ThiS from Actinomycetes is a small sulfur carrier protein of thiamine biosynthesis. The site considered here spans a helix, the loop that follows it, and several neighboring strands and loops. The binder is an antibody Fv whose residues are labeled heavy or light and numbered sequentially along each chain, without a standard antibody scheme.

Target sequence: MQIVVNGETAQVKDNLTIAQLVAQLYGSDSGFGIAVAIGDDVLKRAQWESTIICDGDKIEILSAVQGG

Starting Fv: VH: QLQLQESGPGLVKPSETLTLTCTVSGGPVDSEFVLWVWIRQPPGKGLEWIGHILYYSITFYNPSLKSRVTVSVDTSKNQFSLKLNSVAATDTALYYCARFELEGFGTSIEIWGQGTLVTVSS VL: QSALTQPASVSGSPGQSITISCTGTSSEMGRNNFVSWYQQHPGKAPELMIYKDSVRPSGVSDRFSGSKSGNTASLTISGLQAEDEADYYCSSNIYGVRRVFGGGTKLTVL

Modelled complex:
Amino acid sequence: MQIVVNGETAQVKDNLTIAQLVAQLYGSDSGFGIAVAIGDDVLKRAQWESTIICDGDKIEILSAVQGG
Amino acid sequence: QLQLQESGPGLVKPSETLTLTCTVSGGPVDSEFVLWVWIRQPPGKGLEWIGHILYYSITFYNPSLKSRVTVSVDTSKNQFSLKLNSVAATDTALYYCARFELEGFGTSIEIWGQGTLVTVSS
Amino acid sequence: QSALTQPASVSGSPGQSITISCTGTSSEMGRNNFVSWYQQHPGKAPELMIYKDSVRPSGVSDRFSGSKSGNTASLTISGLQAEDEADYYCSSNIYGVRRVFGGGTKLTVL
Repeated sequence: MQIVVNGETAQVKDNLTIAQLVAQLYGSDSGFGIAVAIGDDVLKRAQWESTIICDGDKIEILSAVQGG
Repeated sequence: QLQLQESGPGLVKPSETLTLTCTVSGGPVDSEFVLWVWIRQPPGKGLEWIGHILYYSITFYNPSLKSRVTVSVDTSKNQFSLKLNSVAATDTALYYCARFELEGFGTSIEIWGQGTLVTVSS
Repeated sequence: QSALTQPASVSGSPGQSITISCTGTSSEMGRNNFVSWYQQHPGKAPELMIYKDSVRPSGVSDRFSGSKSGNTASLTISGLQAEDEADYYCSSNIYGVRRVFGGGTKLTVL
């Protein structure tokens, strides 16, 4: 299925979760200091493992830590 | 001793499909936290990222090529592949496969193939 | 096909230091968009010299250093040697979803 990640089109398998996407893009320990939104809705970190990505989802993944 | 080797035709006719394969040795292609990457370099010109694929078949393409390009993995052969449709003379280039390790918001260790020249000519 | 901007060529004498610049837009060069630098000798694959803006891989001489300020990354080569004569490319890793290269710089050692 096709989604958009940070403005770029991606192909992904069915049943992919937000937790899996973040882990694969940014490494297994990368969840700290990361914010995720689908459309206009910011996801709490507790929601990542249970949130299954849908066809056409527009996902924004950004550093939430301001460092300099 | 992880090594990557490109293989495929050296000559392709215009409008046909280019298929290249990268054979991975010394480690599994079915690996987490790595990018399996295709990059090309036209003769005498710079490097151009074509696309990459990650675990769970998460795949990204250069926007200028995305309508024509497919990157895929074959775990049974320990390979990943590039398919580029409707080739033209401007697709003549040295094609590299590579493996980039993910590290935070960046990459670190890189392993590149030697490159394979593909000429598009009638 | 946007490329990061590099000077087409730079030159220096043995023992000198030189700097190669790499400039992009704020979307290409933001703080989440790490820059890498590559050295390419004729007929060879590119070799990674710097990653994550300023980190040297194992085996790369400490004569090579990288930095980034604003939308410009810089590669500095100190103690210039004849073997440093090559093409140099920068790249930006844009959130792991896209990668863009600079146009390349030919370094001549006189």

Every structure and binding outcome here comes from computation, not experiment. Each round alters the best design so far, called the parent, and is compared with it.

## Round 1: heavy 56

The change is Y to M at heavy position 56, in CDR-H2, where the tyrosine lies against target L16, Q20 and Q24. Modeling suggests that the binder loses a great deal of affinity, and the parent is kept.

The variant cannot be placed on the target with confidence, so its contacts are unknown. A flexible methionine may suit this edge of the helix less well than a flat ring does.

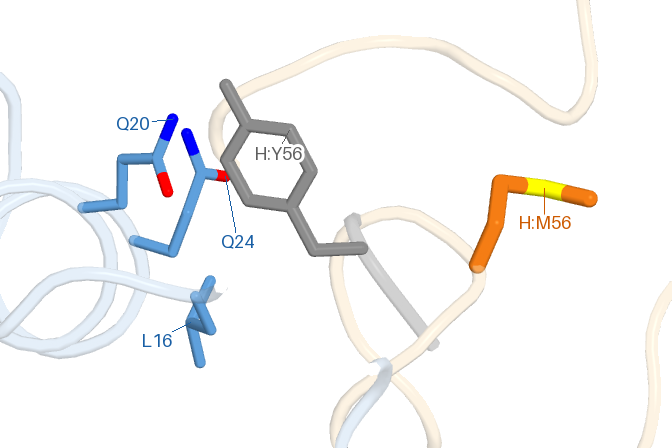
Y to M at heavy position 56, with the variant laid onto the parent's pose, the old side chain in gray, the new one in orange, and target L16, Q20 and Q24 in blue. In every panel, a dashed line is a polar contact in that particular model; some don't hold up in repeat predictions, and the text doesn't count them.

## Round 2: heavy 57

The change is S to E at heavy position 57, whose serine rests against target K13. The calculations indicate that this favors complex formation, and the variant becomes the parent.

Glutamate keeps the contact and adds a salt bridge to K13. Pairing a negative charge with this loop lysine is the likely source of the gain.

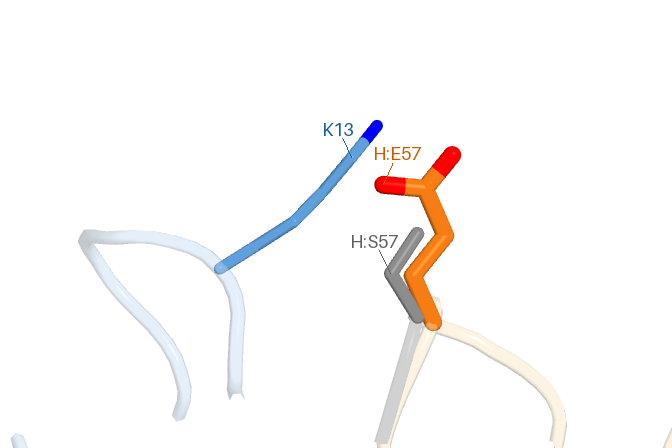
S to E at heavy position 57, beside target K13.

## Round 3: heavy 35 and 57

Two changes come together: L to H at heavy position 35, in CDR-H1, and E to D at heavy position 57. The leucine has no consistent target contact, while the glutamate pairs with target K13. With both changes in place, the modeled binder plausibly binds far better, and both are carried forward.

Heavy H35 only grazes target Q24, and heavy D57 brushes target Q11 and V12 without the salt bridge. Heavy L102 gains contact with target Y26, while heavy G104 loses its backbone hydrogen bond to that residue. These contacts do not explain so large a gain, and neither change can take the credit alone.

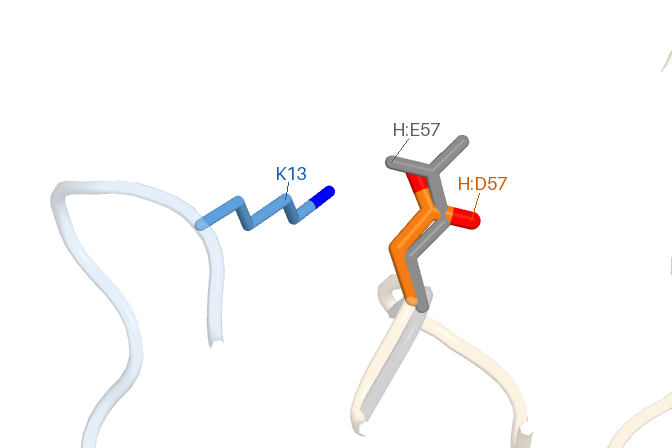
E to D at heavy position 57, with target K13.

## Round 4: heavy 33 and 55

This round combines F to L at heavy position 33 with Y to N at heavy position 55. The phenylalanine, in CDR-H1, covers target A23, Q24, G27 and S28 and makes a backbone hydrogen bond to Q24, which the CDR-H2 tyrosine also touches. Modeling suggests a large loss of affinity, so the parent stays.

Heavy N55 still meets target Q24 and adds a backbone hydrogen bond, but heavy L33 reaches only target G27. Heavy E32 lets go of target Q24, while light V97 picks up target L25. Poorer coverage of the helix end is a plausible cause, although the two changes cannot be separated.

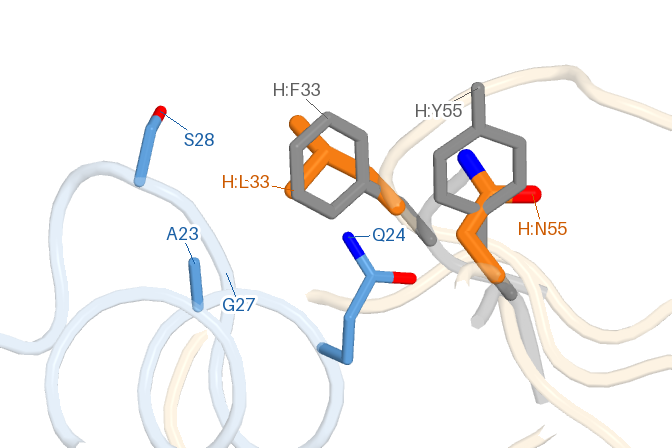
F to L at heavy position 33 and Y to N at heavy position 55, with target A23, Q24, G27 and S28.

## Round 5: heavy 33

The single change is F to P at heavy position 33, replacing the ring that spans target A23, Q24, G27 and S28. The calculations indicate that this disfavors complex formation, and it is dropped.

Proline only skims target A23, Q24 and G27, and the backbone hydrogen bond disappears. Contacts also shift at heavy E32, H35, L102 and F105. Proline's small ring and constrained backbone probably cannot replace a broad aromatic face where the helix turns into a loop.

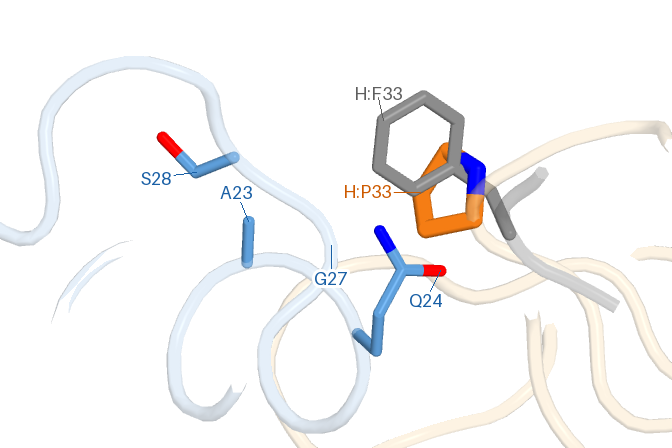
F to P at heavy position 33, with target A23, Q24, G27 and S28.

## Round 6: heavy 102

The change is L to A at heavy position 102, in CDR-H3, where the leucine contacts target L25 and Y26. With alanine in place, the binder is predicted to bind better, and this variant becomes the parent.

Alanine touches only target Y26, but heavy H35 now hydrogen bonds to the backbone of target L25, and heavy G104 regains its backbone bond with target Y26. The smaller side chain may give these neighbors room to settle against the target's main chain.

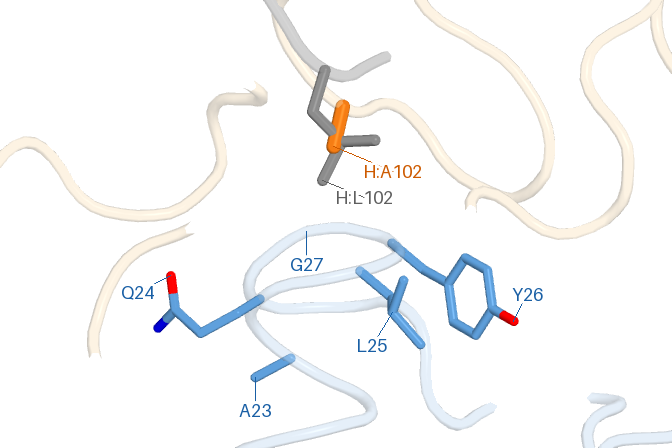
L to A at heavy position 102, with target A23 through G27.

## Round 7: light 31

The change is R to D at light position 31, in CDR-L1. The arginine lightly touches Q66 and G68 in the target's tail. Modeling suggests that affinity stays about the same, and the parent is retained.

Aspartate makes no lasting target contact. Since even reversing the charge matters little, the contact with the tail probably contributes little.

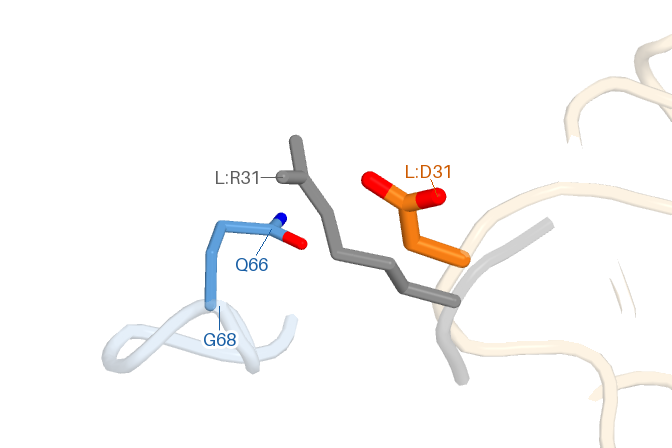
R to D at light position 31, with target Q66 and G68.

## Round 8: heavy 33 and 104

The changes are F to I at heavy position 33 and G to K at heavy position 104. The phenylalanine covers the end of the target helix, and the CDR-H3 glycine bonds backbone to backbone with target Y26. The calculations indicate that the pair strongly disfavors complex formation, and neither is kept.

Both positions retain their backbone hydrogen bonds, but heavy I33 rests only on target G27. Heavy E32 loses its packing against target Q24, and heavy D57 loses the salt bridge to target K13 that it has in the current parent. New contacts from heavy H35, heavy Y56 and light Y95 evidently do not compensate. Losing the aromatic ring fits rounds 4 and 5 as a cause, but the lysine may also cost something.

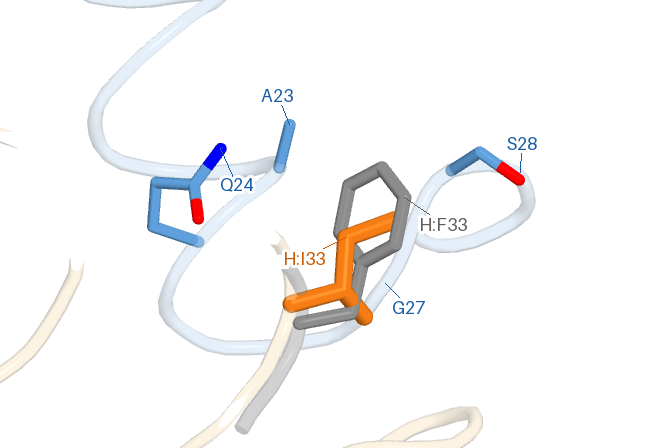
F to I at heavy position 33, with target A23, Q24, G27 and S28.

## Round 9: heavy 33 and 57

Here F to Y at heavy position 33 accompanies D to E at heavy position 57. The old residues engage the helix end and target K13, respectively. With both changes in place, the modeled binder plausibly binds about the same, so the parent stands.

Tyrosine reproduces the contacts of phenylalanine, and glutamate keeps the salt bridge. This suggests that an aromatic ring and a negative charge matter more than the exact residues supplying them.

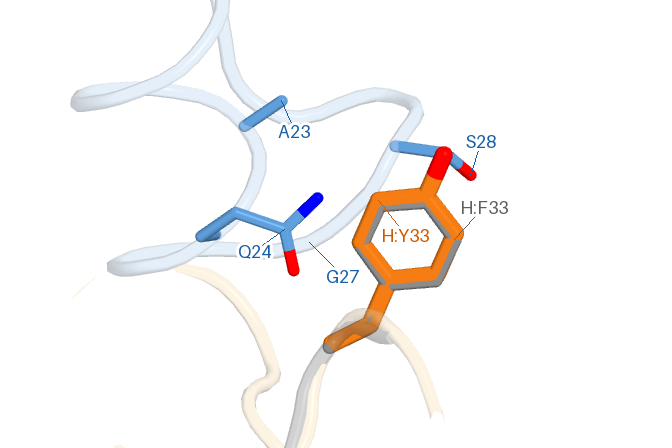
F to Y at heavy position 33, with target A23, Q24, G27 and S28.

## Round 10: heavy 32

The change is E to Y at heavy position 32, in CDR-H1, where the glutamate lies against target Q24 and hydrogen bonds to it. Modeling suggests that the binder roughly retains its affinity, and the parent is unchanged.

Tyrosine makes only glancing contact with target Q24, while heavy H35 gains a hydrogen bond to that residue's backbone and contact with target L25. These gains may offset the loss, or the original bond may be worth little.

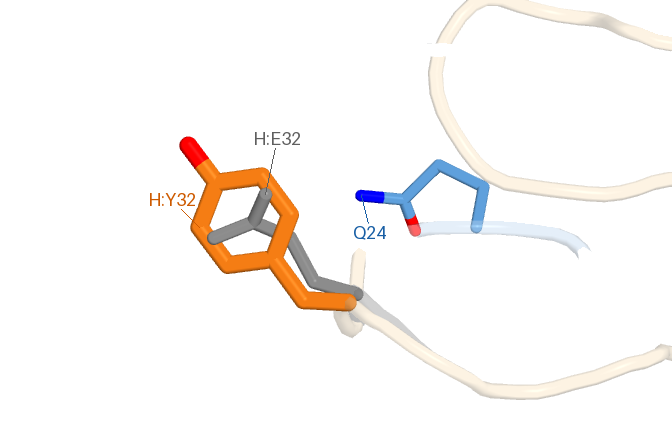
E to Y at heavy position 32, beside target Q24.

## Round 11: heavy 56

The change is Y to G at heavy position 56, removing the side chain that meets target L16, Q20 and Q24. The calculations indicate that this is about neutral toward complex formation, and the parent keeps its tyrosine.

Glycine merely brushes target K13, so the contacts do not explain the tolerance. The ring appears dispensable here, perhaps because glycine's backbone freedom compensates in a way that methionine could not.

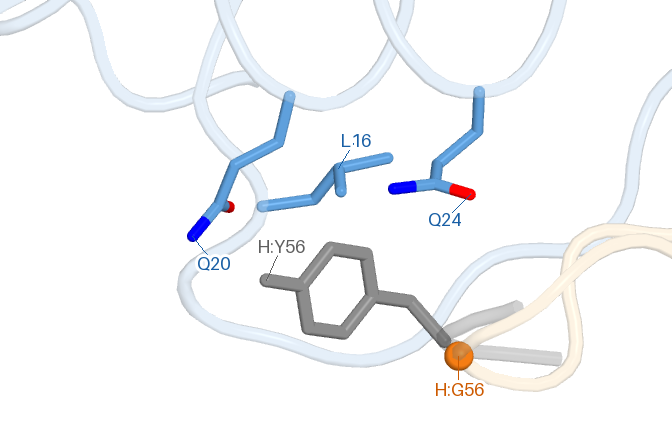
Y to G at heavy position 56, with target L16, Q20 and Q24.

## Round 12: light 95

The change is Y to W at light position 95, a CDR-L3 residue with a backbone hydrogen bond to target Y26. With tryptophan in place, predicted binding is much the same, and the change is not carried forward.

Tryptophan keeps the bond and spreads over target N6, I61, L62 and S63. The added contact brings no evident benefit, which suggests that this patch offers little reward for extra bulk.

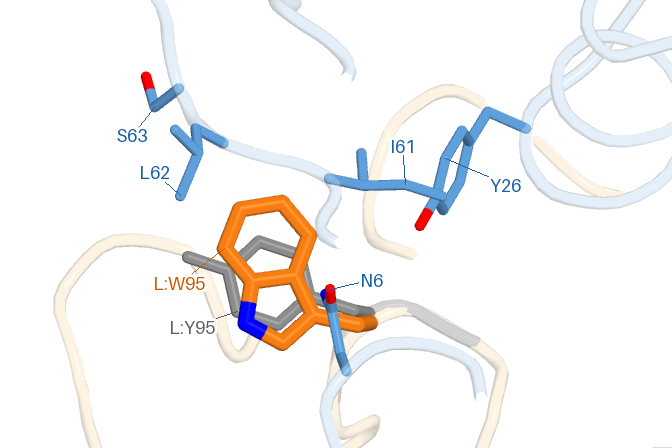
Y to W at light position 95, with target N6, Y26, I61, L62 and S63.

## Round 13: heavy 32

The change is E to S at heavy position 32, shortening a side chain that both touches and hydrogen bonds to target Q24. Modeling suggests essentially unchanged affinity, and the parent remains.

Serine preserves a hydrogen bond to Q24 but gives up the packing. Together with round 10, this implies that the position demands no particular size or charge.

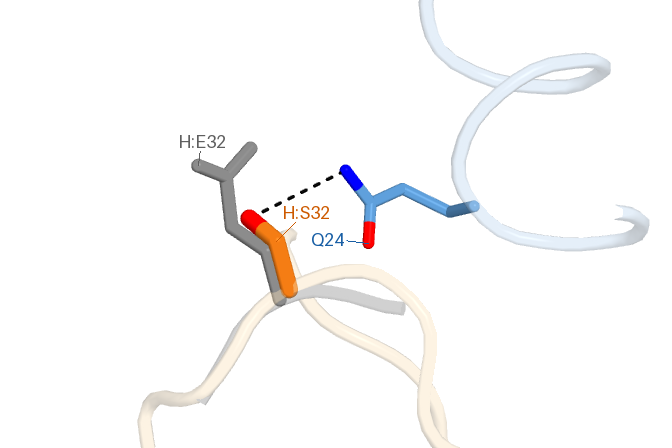
E to S at heavy position 32, beside target Q24.

## Round 14: heavy 56

The change is Y to Q at heavy position 56, where the ring sits against target L16, Q20 and Q24. The calculations indicate that this disfavors complex formation, so tyrosine stays.

Glutamine finds no stable contact with the target. One reading of all three replacements is that glutamine and methionine give up the ring's packing without offering glycine's backbone freedom.

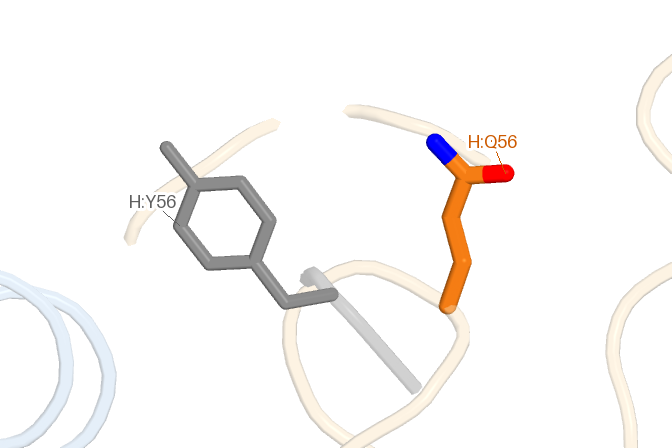
Y to Q at heavy position 56, with the parent laid onto the new pose and no target residue close enough to draw.

## Round 15: light 31

The change is R to Q at light position 31, whose arginine just reaches target Q66 and G68. With glutamine in place, the modeled binder plausibly binds about as well, and the parent is kept.

Like aspartate, glutamine has no persistent target contact. Positive, negative and neutral residues fare alike, probably because the position lies at the rim of the interface.

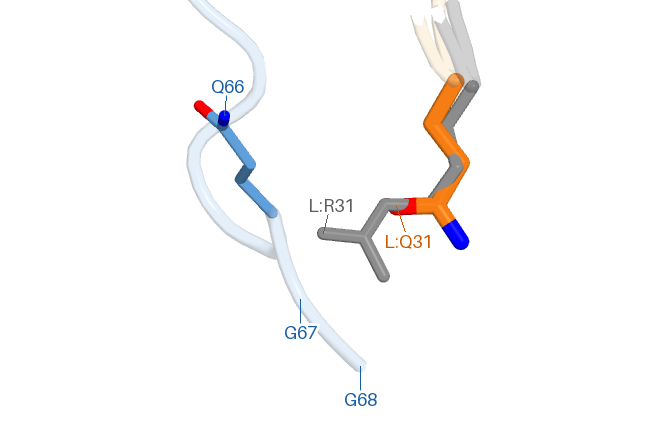
R to Q at light position 31, with target Q66, G67 and G68.

## Round 16: light 99

The change is R to Y at light position 99, in CDR-L3, where the arginine has no regular contact with the target. Modeling suggests that affinity is about the same, and the parent stands.

Tyrosine does not engage the target either, which likely explains the result. Heavy H35 gains contact with target L25, without apparent benefit.

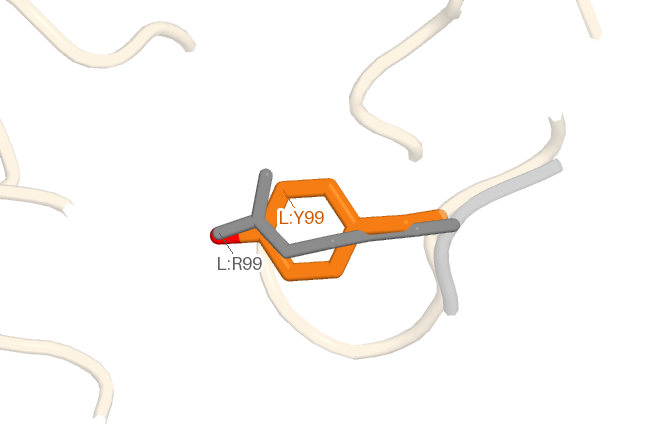
R to Y at light position 99, with no target residue near enough to draw.

## The resulting design

The best design overall is the one from round 6. It differs from the start by L to H at heavy position 35, S to D at heavy position 57 and L to A at heavy position 102. It is predicted to bind far better than the start, and its interface is modeled with confidence.

Final Fv: VH: QLQLQESGPGLVKPSETLTLTCTVSGGPVDSEFVHWVWIRQPPGKGLEWIGHILYYDITFYNPSLKSRVTVSVDTSKNQFSLKLNSVAATDTALYYCARFEAEGFGTSIEIWGQGTLVTVSS VL: QSALTQPASVSGSPGQSITISCTGTSSEMGRNNFVSWYQQHPGKAPELMIYKDSVRPSGVSDRFSGSKSGNTASLTISGLQAEDEADYYCSSNIYGVRRVFGGGTKLTVL

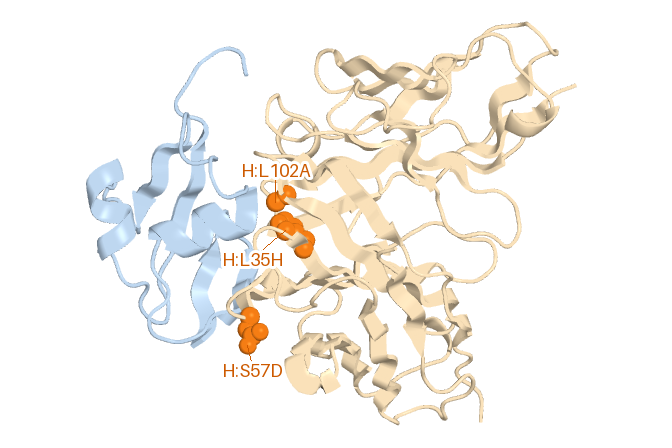
The whole final complex, with the target in pale blue, the binder in pale orange and the side chains that differ from the start as orange spheres.

The predictions favor a binder that covers the end of the target helix and the loop beyond it. This calls for an aromatic residue, F or Y, at heavy 33, and for alanine over leucine at heavy 102, apparently leaving room for heavy H35 and G104 to bond to the backbone of target L25 and Y26. The histidine belongs to the most successful pair of changes, though it is never tested alone. At heavy 57, the predictions favor an acid, D or E, facing target K13.

Other contacts carry the modeled interface but are never varied. Hydrophobic heavy L54, I58 and F60 lie across the helix and adjacent strands, and heavy F105 meets target Y26, I34 and S63. Heavy T59 and K66 hydrogen bond to target Q11 and T9, respectively, while light V97 touches target V5 and E8 and light R98 forms a salt bridge with that glutamate.

Heavy 32 and light 31, 95 and 99 tolerate the replacements tried, without predicted gain. The predictions argue against methionine or glutamine at heavy 56, where tyrosine and glycine both serve. They also argue against proline at heavy 33, and probably against leucine and isoleucine there, although those two are tested only alongside other changes.